# Changing a minibinder against an exosome protein

The target is an exosome protein from Candidatus Woesearchaeota.

Target sequence: MKIAHSAEVSVFCKDYEDYALVKNGLLQFFPFNIEEEKVQVRESTAEGLSGNIIKVAEVRIDKERDIRAFMENLLSALGKEGTATLLSQIESRLDDELFFYIRIDKKQWSKDGRAVLTDSGNCYHVKLAVAAFPKKREAAAALLRKFLSDFA

Starting binder: MKKKKISKSERRKMLDELEALILELQEYSIEIRTAINPKEKRKAIKEYGKAAKKAIKIAKELR

Structure prediction before any mutation:
């Protein structure tokens, strides 16, 4: 069952954070060799007047096998409780363009490998382009519900 | 009416700050679009407004 056309993870890193640790956490979302899959980490950096540095890193995948492995890894890490939370929040996380959003706590993921849902904007941003057919909200919600129910 | 002369070094620093504010605005825009918690959404909107005001101020000084 194809769940998404693409998956993307992005993170903003402030200068008081360890970028190597944060970037390694970004790579941790992908339980496969991204170089063999020809997936690139896109990075941007800017420095403000006070010398503060902001870095952005993101990875996007669009192969069905890779997206499945990504989702299975994430839902396994979230566990039954985290997956049940996502299941209960499908409507609030699904936008009109059929993108589904998940926020993963930055510190717990990057330091401990623990997947914890957060409402904070200081997070890893997961974005799924839901592969609904027909391309309608109801079909996307049903697909997500079916997929997530196997892990709750 | 004469504008205050800005050194080449000062102008470069102001442009760098503007670039950093653009990244902040991008971050807050994502937070606003994807927030499911109303308190977090209001917080992100407030921070977006602060960054936008700073960016406008810098742009006016660069003119």
């Amino acid at each position: 069952m194809k769940i998404a056309h693409s998956a993307e993870v992005s993170v903003f890193c402030k200068d008081y954070e360890d970028y190597a640790l944060v970037k390694n956490g970004l790579l941790q979302f992908f339980p496969f060799n991204i170089e063999e899959e020809k997936v690139q980490v896109r990075e941007s950096t800017a420095e403000g007047l006070s010398g503060n540095i902001i870095k952005v890193a993101e990875v996007r995948i669009d192969k069905e096998r890779d997206i499945r492995a990504f989702m299975e890894n994430l839902l396994s890490a979230l566990g039954k409780e985290g997956t049940a939370t996502l299941l209960s929040q499908i409507e609030s996380r699904l936008d009109d363009e059929l993108f589904f959003y998940i926020r993963i706590d930055k510190k717990q993921w990057s330091k401990d490998g623990r997947a914890v849902l957060t409402d904070s904007g200081n997070c890893y941003h997961v974005k799924l382009a839901v592969a609904a057919f027909p391309k309608k909200r109801e079909a996307a919600a049903a697909l997500l519900r079916k997929f997530l129910s196997d892990f709750a | 009416m004469k504008k205050k002369k800005i050194s080449k070094s000062e102008r470069r620093k102001m442009l760098d700050e503007l670039e950093a504010l653009i990244l902040e605005l991008q971050e807050y825009s994502i937070e606003i679009r994807t927030a499911i918690n109303p308190k977090e959404k209001r917080k992100a909107i407030k921070e977006y407004g602060k960054a936008a005001k700073k960016a406008i101020k810098i742009a006016k000084e660069l003119r």

All structures and outcomes described here were computed, and none was measured in an experiment.

## Mutant 1: A20T and E40N

With A20T and E40N, predicted binding was weaker than for the starting binder, the first incumbent. A20, in the binder's first helix, had only grazed the target's A46, E47, G48 and I54, while E40, in the second helix, rested against target D119. The mutant could not be placed reliably, so its new contacts were unknown.

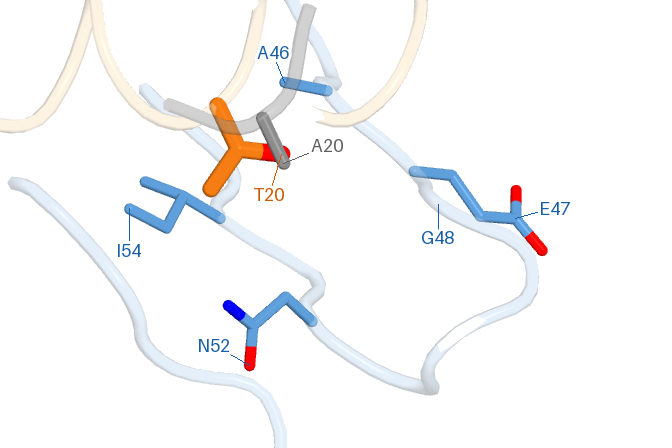
A20T beside target A46, E47, G48 and I54, with the old side chain gray, the new one orange and target residues blue. Dashes in these pictures mark polar contacts in a single prediction; the description keeps to bonds found in a majority of the models.

## Mutant 2: K13V and L23F

Computed binding went down with K13V and L23F. In the first helix, K13 had leaned on the target's L49, and L23 had nestled against its A46, I54 and V56. Valine may have lacked reach, or phenylalanine may have crowded that hydrophobic patch, but the mutant's position was too uncertain to tell.

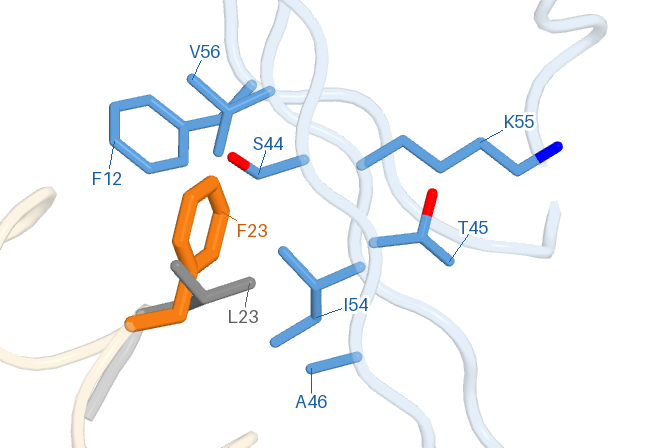
L23F, overlaid on the earlier design's pose, near target A46, I54 and V56.

## Mutant 3: N37I and E40Q

N37I with E40Q brought a predicted loss and no dependable model of the complex. Both original residues had touched the target's D119, and N37, in the binder's loop, had hydrogen-bonded to it. An isoleucine side chain cannot form such a bond, though E40Q may also have contributed.

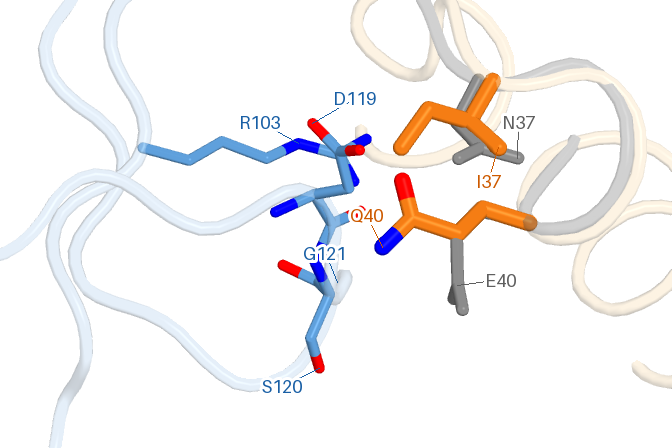
N37I and E40Q, overlaid on the earlier design's pose, near target D119 and S120.

## Mutant 4: D16S and E17Y

The mutant carrying D16S and E17Y was expected to be a weaker binder. In the first helix, D16 had skimmed the target's E47 and G48, while E17 lay against G48 and L49 and hydrogen-bonded to the L49 backbone. Tyrosine might not have preserved that bond, but the binding arrangement was unresolved and neither change was isolated.

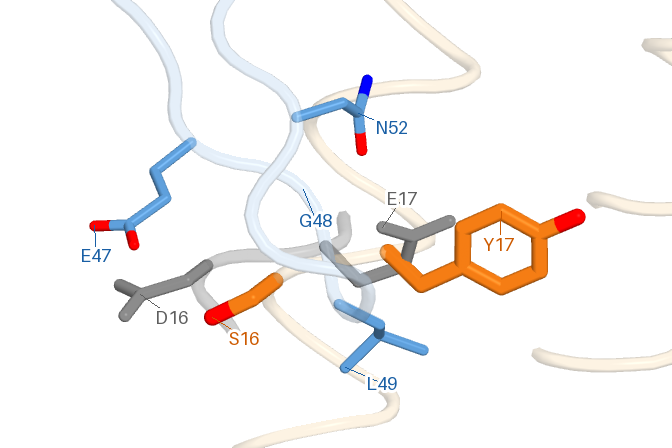
E17Y and D16S beside target E47, G48 and L49.

## Mutant 5: L23Y

L23Y alone weakened predicted binding, leaving the binder's placement in doubt. The target's A46, I54 and V56 had offered leucine a nonpolar seat on the strands. Tyrosine, like phenylalanine earlier, was plausibly too broad and rigid for it.

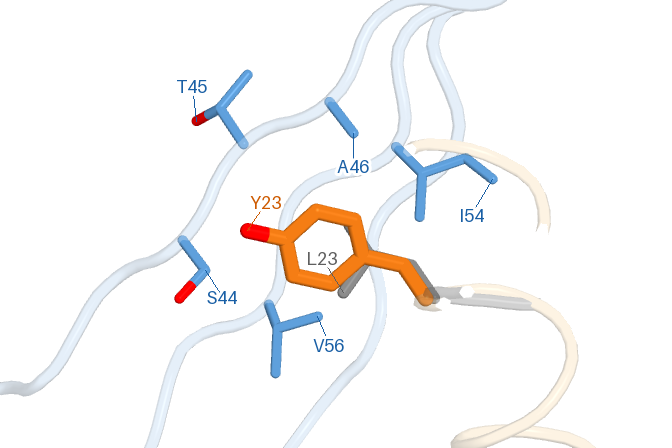
L23Y, overlaid on the earlier design's pose, near target A46, I54 and V56.

## Mutant 6: T34K

T34K lowered computed binding. Near the end of the first helix, T34 had touched the target's Y101 and hydrogen-bonded to its R103. No trustworthy complex emerged, but replacing a compact hydroxyl-bearing residue with lysine probably cost that bond and brought two positive charges together.

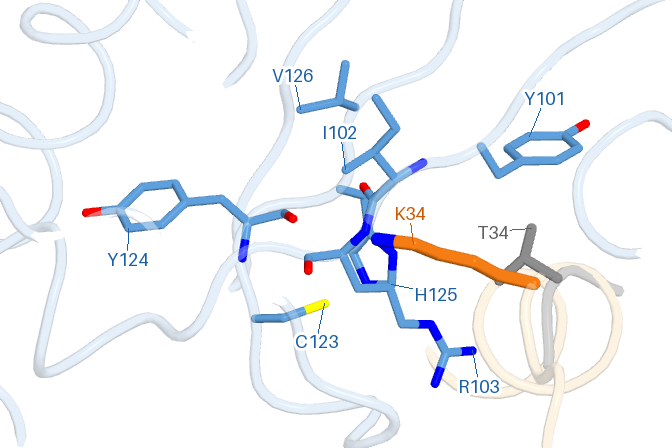
T34K, overlaid on the earlier design's pose, near target Y101, R103 and H125.

## Mutant 7: E27V

A predicted loss followed E27V. Midway along the first helix, E27 had lain against the target's F12 and formed a salt bridge with its K14. Valine is short and uncharged, so losing the bridge was a likely cause, although the mutant's contacts could not be established.

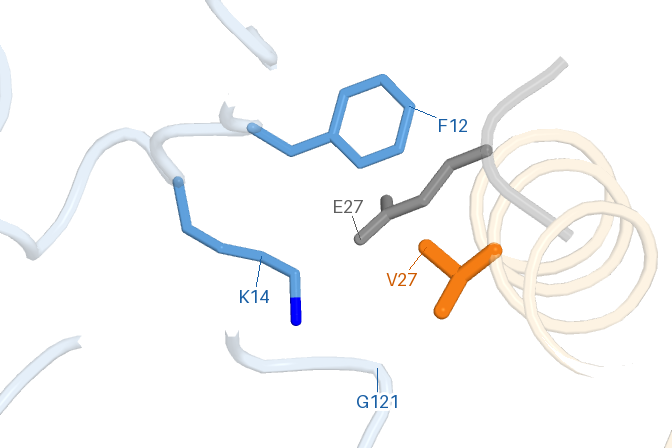
E27V beside target F12, K14 and G121.

## Mutant 8: A20L and Q26E

Predicted binding was weaker with A20L and Q26E. Both first-helix positions had made only glancing contact, A20 with the target's A46, E47, G48 and I54, and Q26 with its F12. Those slight contacts did not explain the loss, and the mutant settled into no clear position.

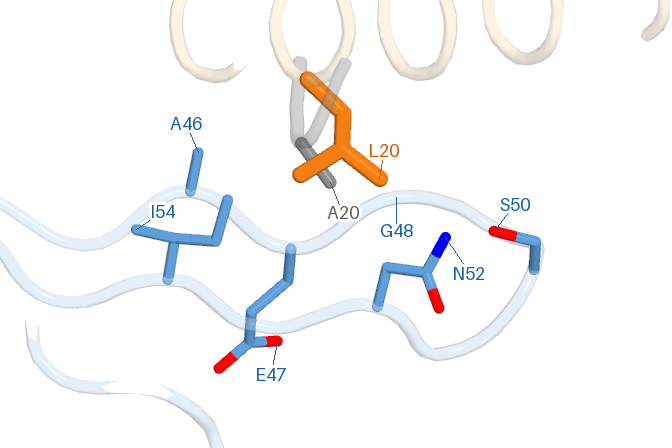
A20L beside target A46, E47, G48 and I54.

## Mutant 9: E31I

E31I was expected to make a weaker binder, and its modelled placement was unreliable. E31, in the first helix, had touched the target's G121 and hydrogen-bonded through its own backbone to R103. Isoleucine retains those backbone atoms, so its branched, nonpolar side chain may instead have suited these polar surroundings poorly.

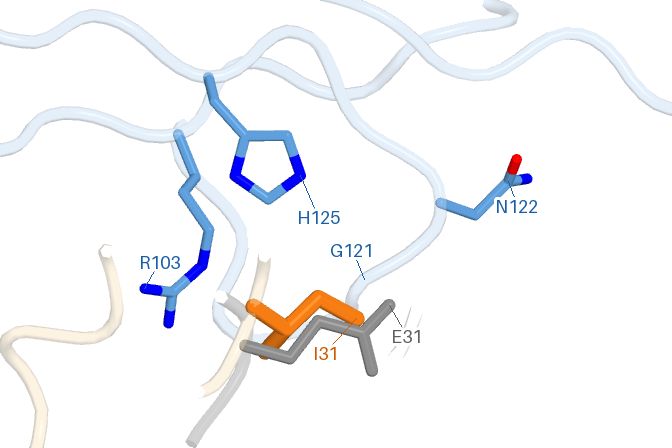
E31I beside target R103, G121 and H125.

## Mutant 10: E19I

Computed binding fell with E19I. This first-helix glutamate had merely brushed the target's A46, and the mutant yielded no credible complex for comparison. The contacts offered no explanation.

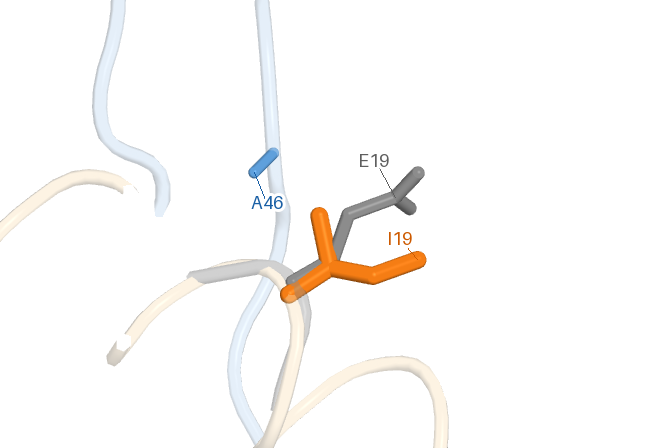
E19I, overlaid on the earlier design's pose, near target A46.

## Mutant 11: A35E

A35E produced a predicted loss. A35, in the binder's loop, had sat at the fringe of the target's R103. Glutamate might seem a natural partner for arginine, but the target's acidic D119 also lay near this loop and could have repelled it. With the pose uncertain, that remained conjecture.

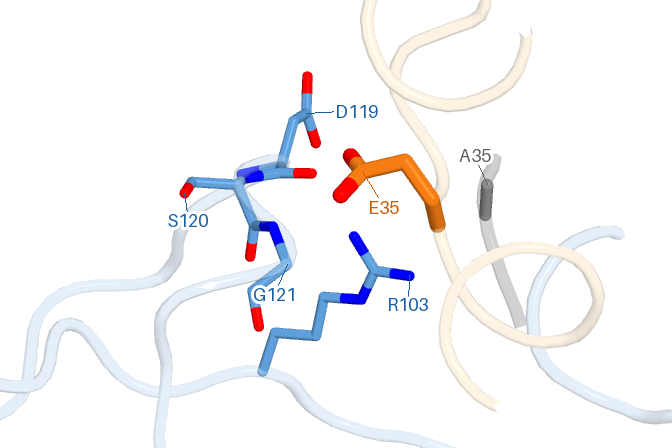
A35E, overlaid on the earlier design's pose, near target R103 and D119.

## Mutant 12: L23R and I30L

Together, L23R and I30L weakened predicted binding and left the interface undefined. L23 had covered the target's A46, I54 and V56, and I30, farther along the helix, had met its F12 and H125. A long, charged arginine on a hydrophobic patch seemed a likelier culprit than the exchange of isoleucine for its isomer.

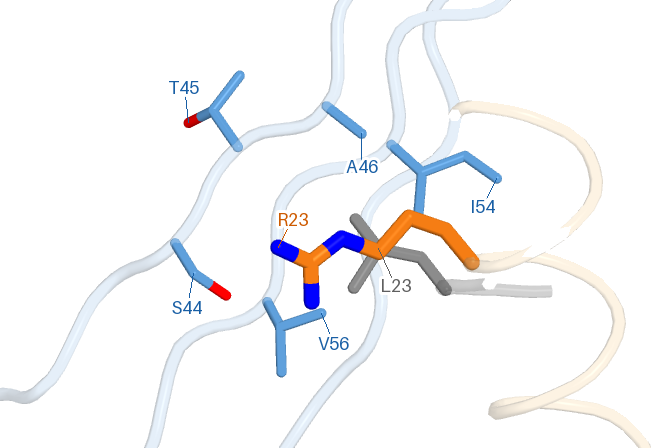
L23R beside target A46, I54 and V56.

## Mutant 13: E31N

E31N gave a large predicted gain and became the incumbent. N31 kept the backbone hydrogen bond to the target's R103 and the contact with G121, and added a hydrogen bond to H125. Elsewhere, binder Q26 came to rest against target F12. A short, neutral amide apparently offered H125 a partner that glutamate had not and isoleucine could not.

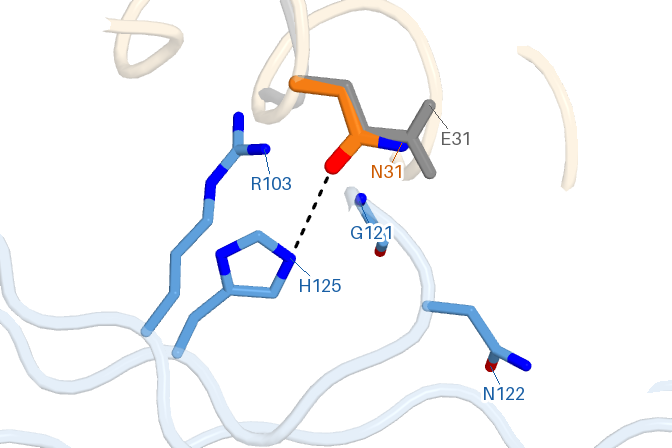
E31N beside target R103, G121 and H125.

## Mutant 14: E27S and A35K

Against the new incumbent, computed binding dropped sharply with E27S and A35K. Serine, like valine before it, could not replace E27's salt bridge to the target's K14, and lysine at position 35 risked repelling the target's R103. Either could have mattered, as no convincing arrangement was found.

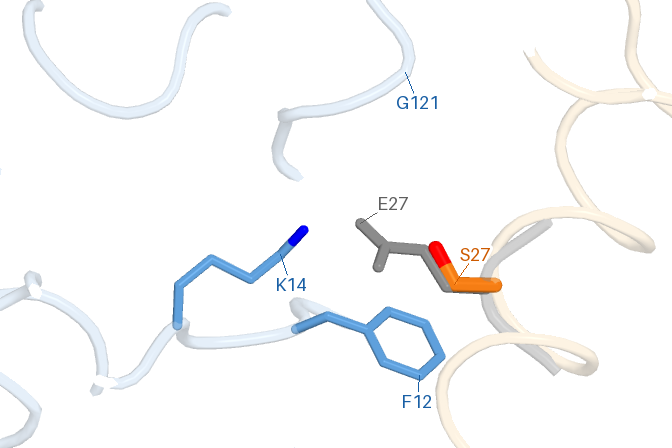
E27S, overlaid on the earlier design's pose, near target F12 and K14.

## Mutant 15: I36V

I36V caused a large predicted loss. From the binder's loop, I36 had reached both S92 and R93 on a target helix, whereas V36 reached only R93. The change removed just one carbon, suggesting that this spot needed isoleucine's full length.

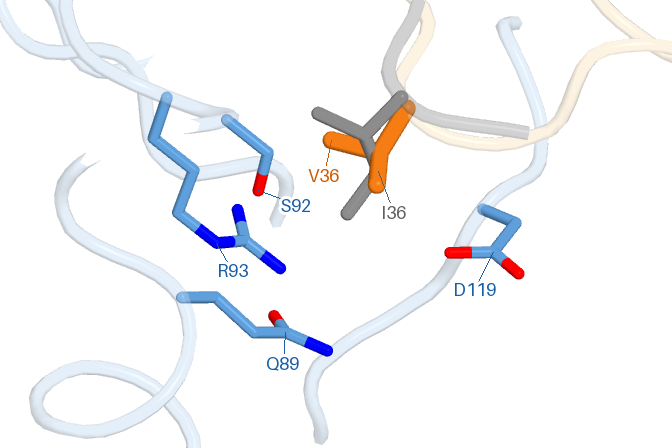
I36V beside target Q89, S92 and R93.

## Mutant 16: A20N and N31D

With A20N and N31D, the design was expected to be a much weaker binder, and its position on the target was unclear. A20 had been in contact with the target's A46, and N31 with R103, G121 and H125. Aspartate resembles asparagine in shape but is charged and lacks its hydrogen-bond donor. That could have mattered, as could putting a polar amide against A46.

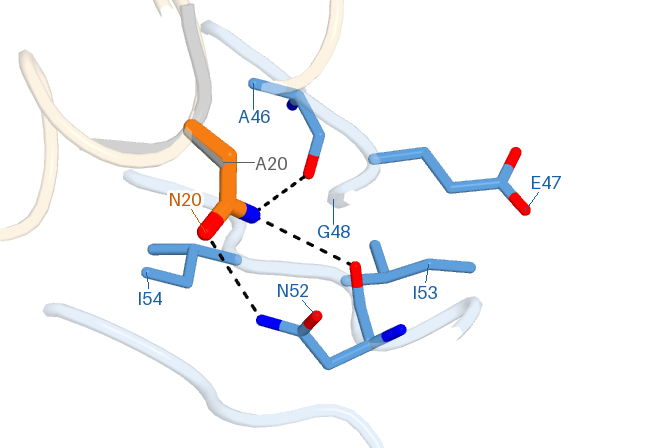
A20N beside target A46, E47, G48 and I54.

## Mutant 17: L23F and E27Q

Predicted binding was far weaker with L23F and E27Q. The incumbent's L23 fitted against the target's T45, A46, I54 and V56, where aromatic rings had already fared poorly. Glutamine kept E27's length but not the charge that paired with target K14. Without a reliable structure or separate mutants, the two effects could not be untangled.

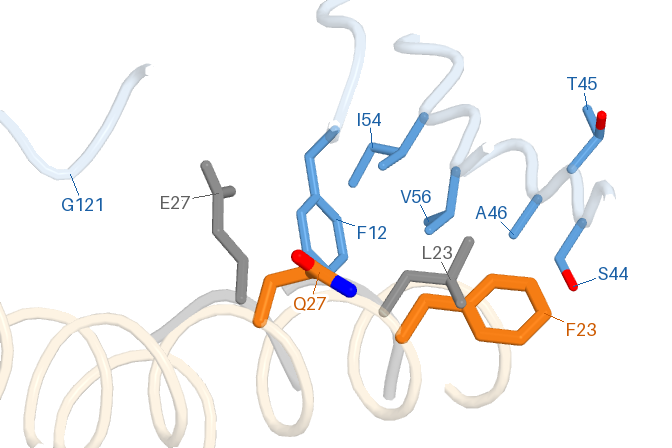
L23F and E27Q, overlaid on the earlier design's pose, near target F12, A46, I54 and V56.

## Mutant 18: A20V and R33K

Computed binding went up with A20V and R33K, and both joined N31 in the new incumbent. V20 extended alanine's contact with the target's A46 to E47 and I54. Late in the first helix, R33 had only grazed target Y101, but K33 formed salt bridges with D95 and E97.

Elsewhere, binder K13 regained contact with target L49 and binder E40 picked up target S120, while binder E17 lost its contact with target G48. Compact hydrophobic filling and charge pairing were both plausible contributors, and neither change could be credited alone.

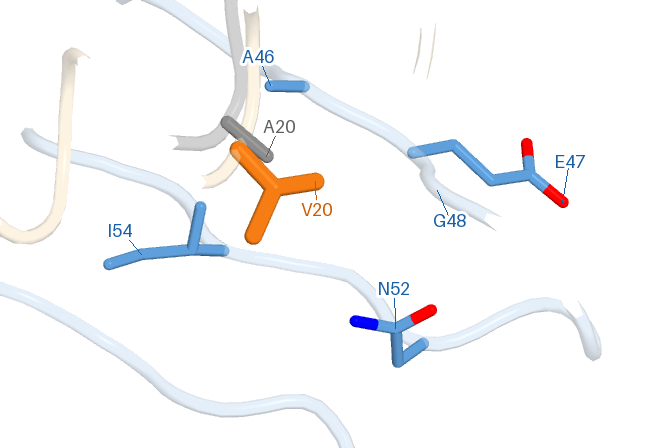
A20V beside target A46, E47 and I54.

## Mutant 19: D16G and I30L

D16G and I30L left predicted binding about the same, and the incumbent stayed. G16 skimmed the target's E47 and G48 as aspartate had, and L30 met target H125 just as isoleucine had. This apparent tolerance supported the suspicion that L23R had driven the loss in mutant 12.

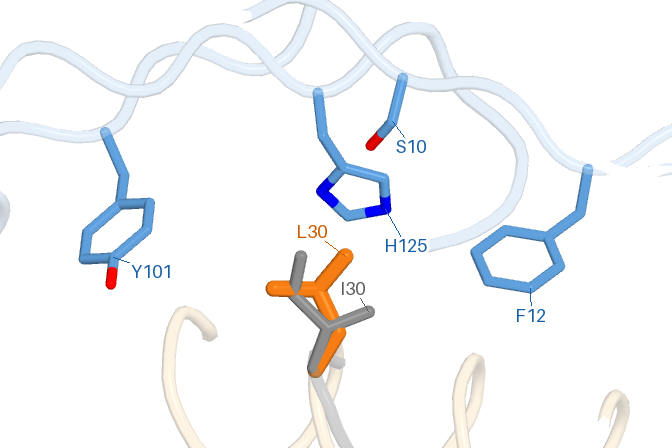
I30L beside target F12, Y101 and H125.

## The final design

The best design was mutant 18, carrying A20V, E31N and R33K. Its predicted binding was far stronger than the starting binder's, and its interface was modelled with confidence.

Final binder: MKKKKISKSERRKMLDELEVLILELQEYSINIKTAINPKEKRKAIKEYGKAAKKAIKIAKELR

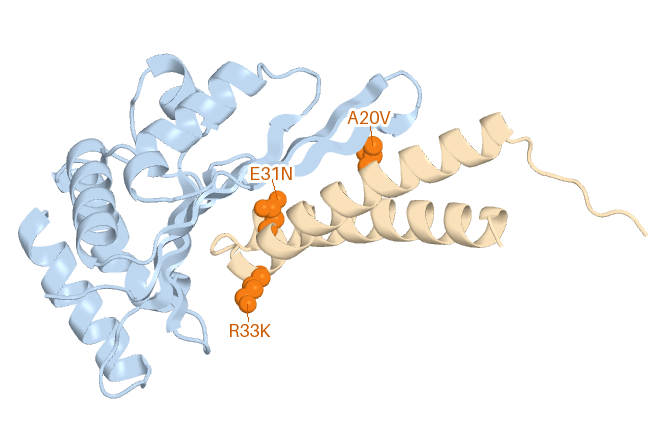
The final complex, with the target pale blue, the binder pale orange and the side chains that differ from the start as orange spheres.

## What the predictions favored

Along the target's strands, the predictions favored moderately sized aliphatic side chains: binder L23 against target A46, I54 and V56, with V20 beside it. Binder position 30 appeared to accept isoleucine or leucine against target H125, while the loop needed I36 to reach target S92 and R93.

The favored polar partners were specific. Binder E27 supplied a negative charge for target K14, and K33 a positive one for target D95 and E97. The neutral amide of binder N31 served target H125, T34 hydrogen-bonded to target R103, and N37 to target D119.

The predictions argued against tyrosine at binder position 23, valine at 27 or 36, isoleucine at 19 or 31, lysine at 34 and glutamate at 35. Paired changes cast less certain doubt on phenylalanine or arginine at 23, aspartate at 31, and threonine, leucine or asparagine at 20.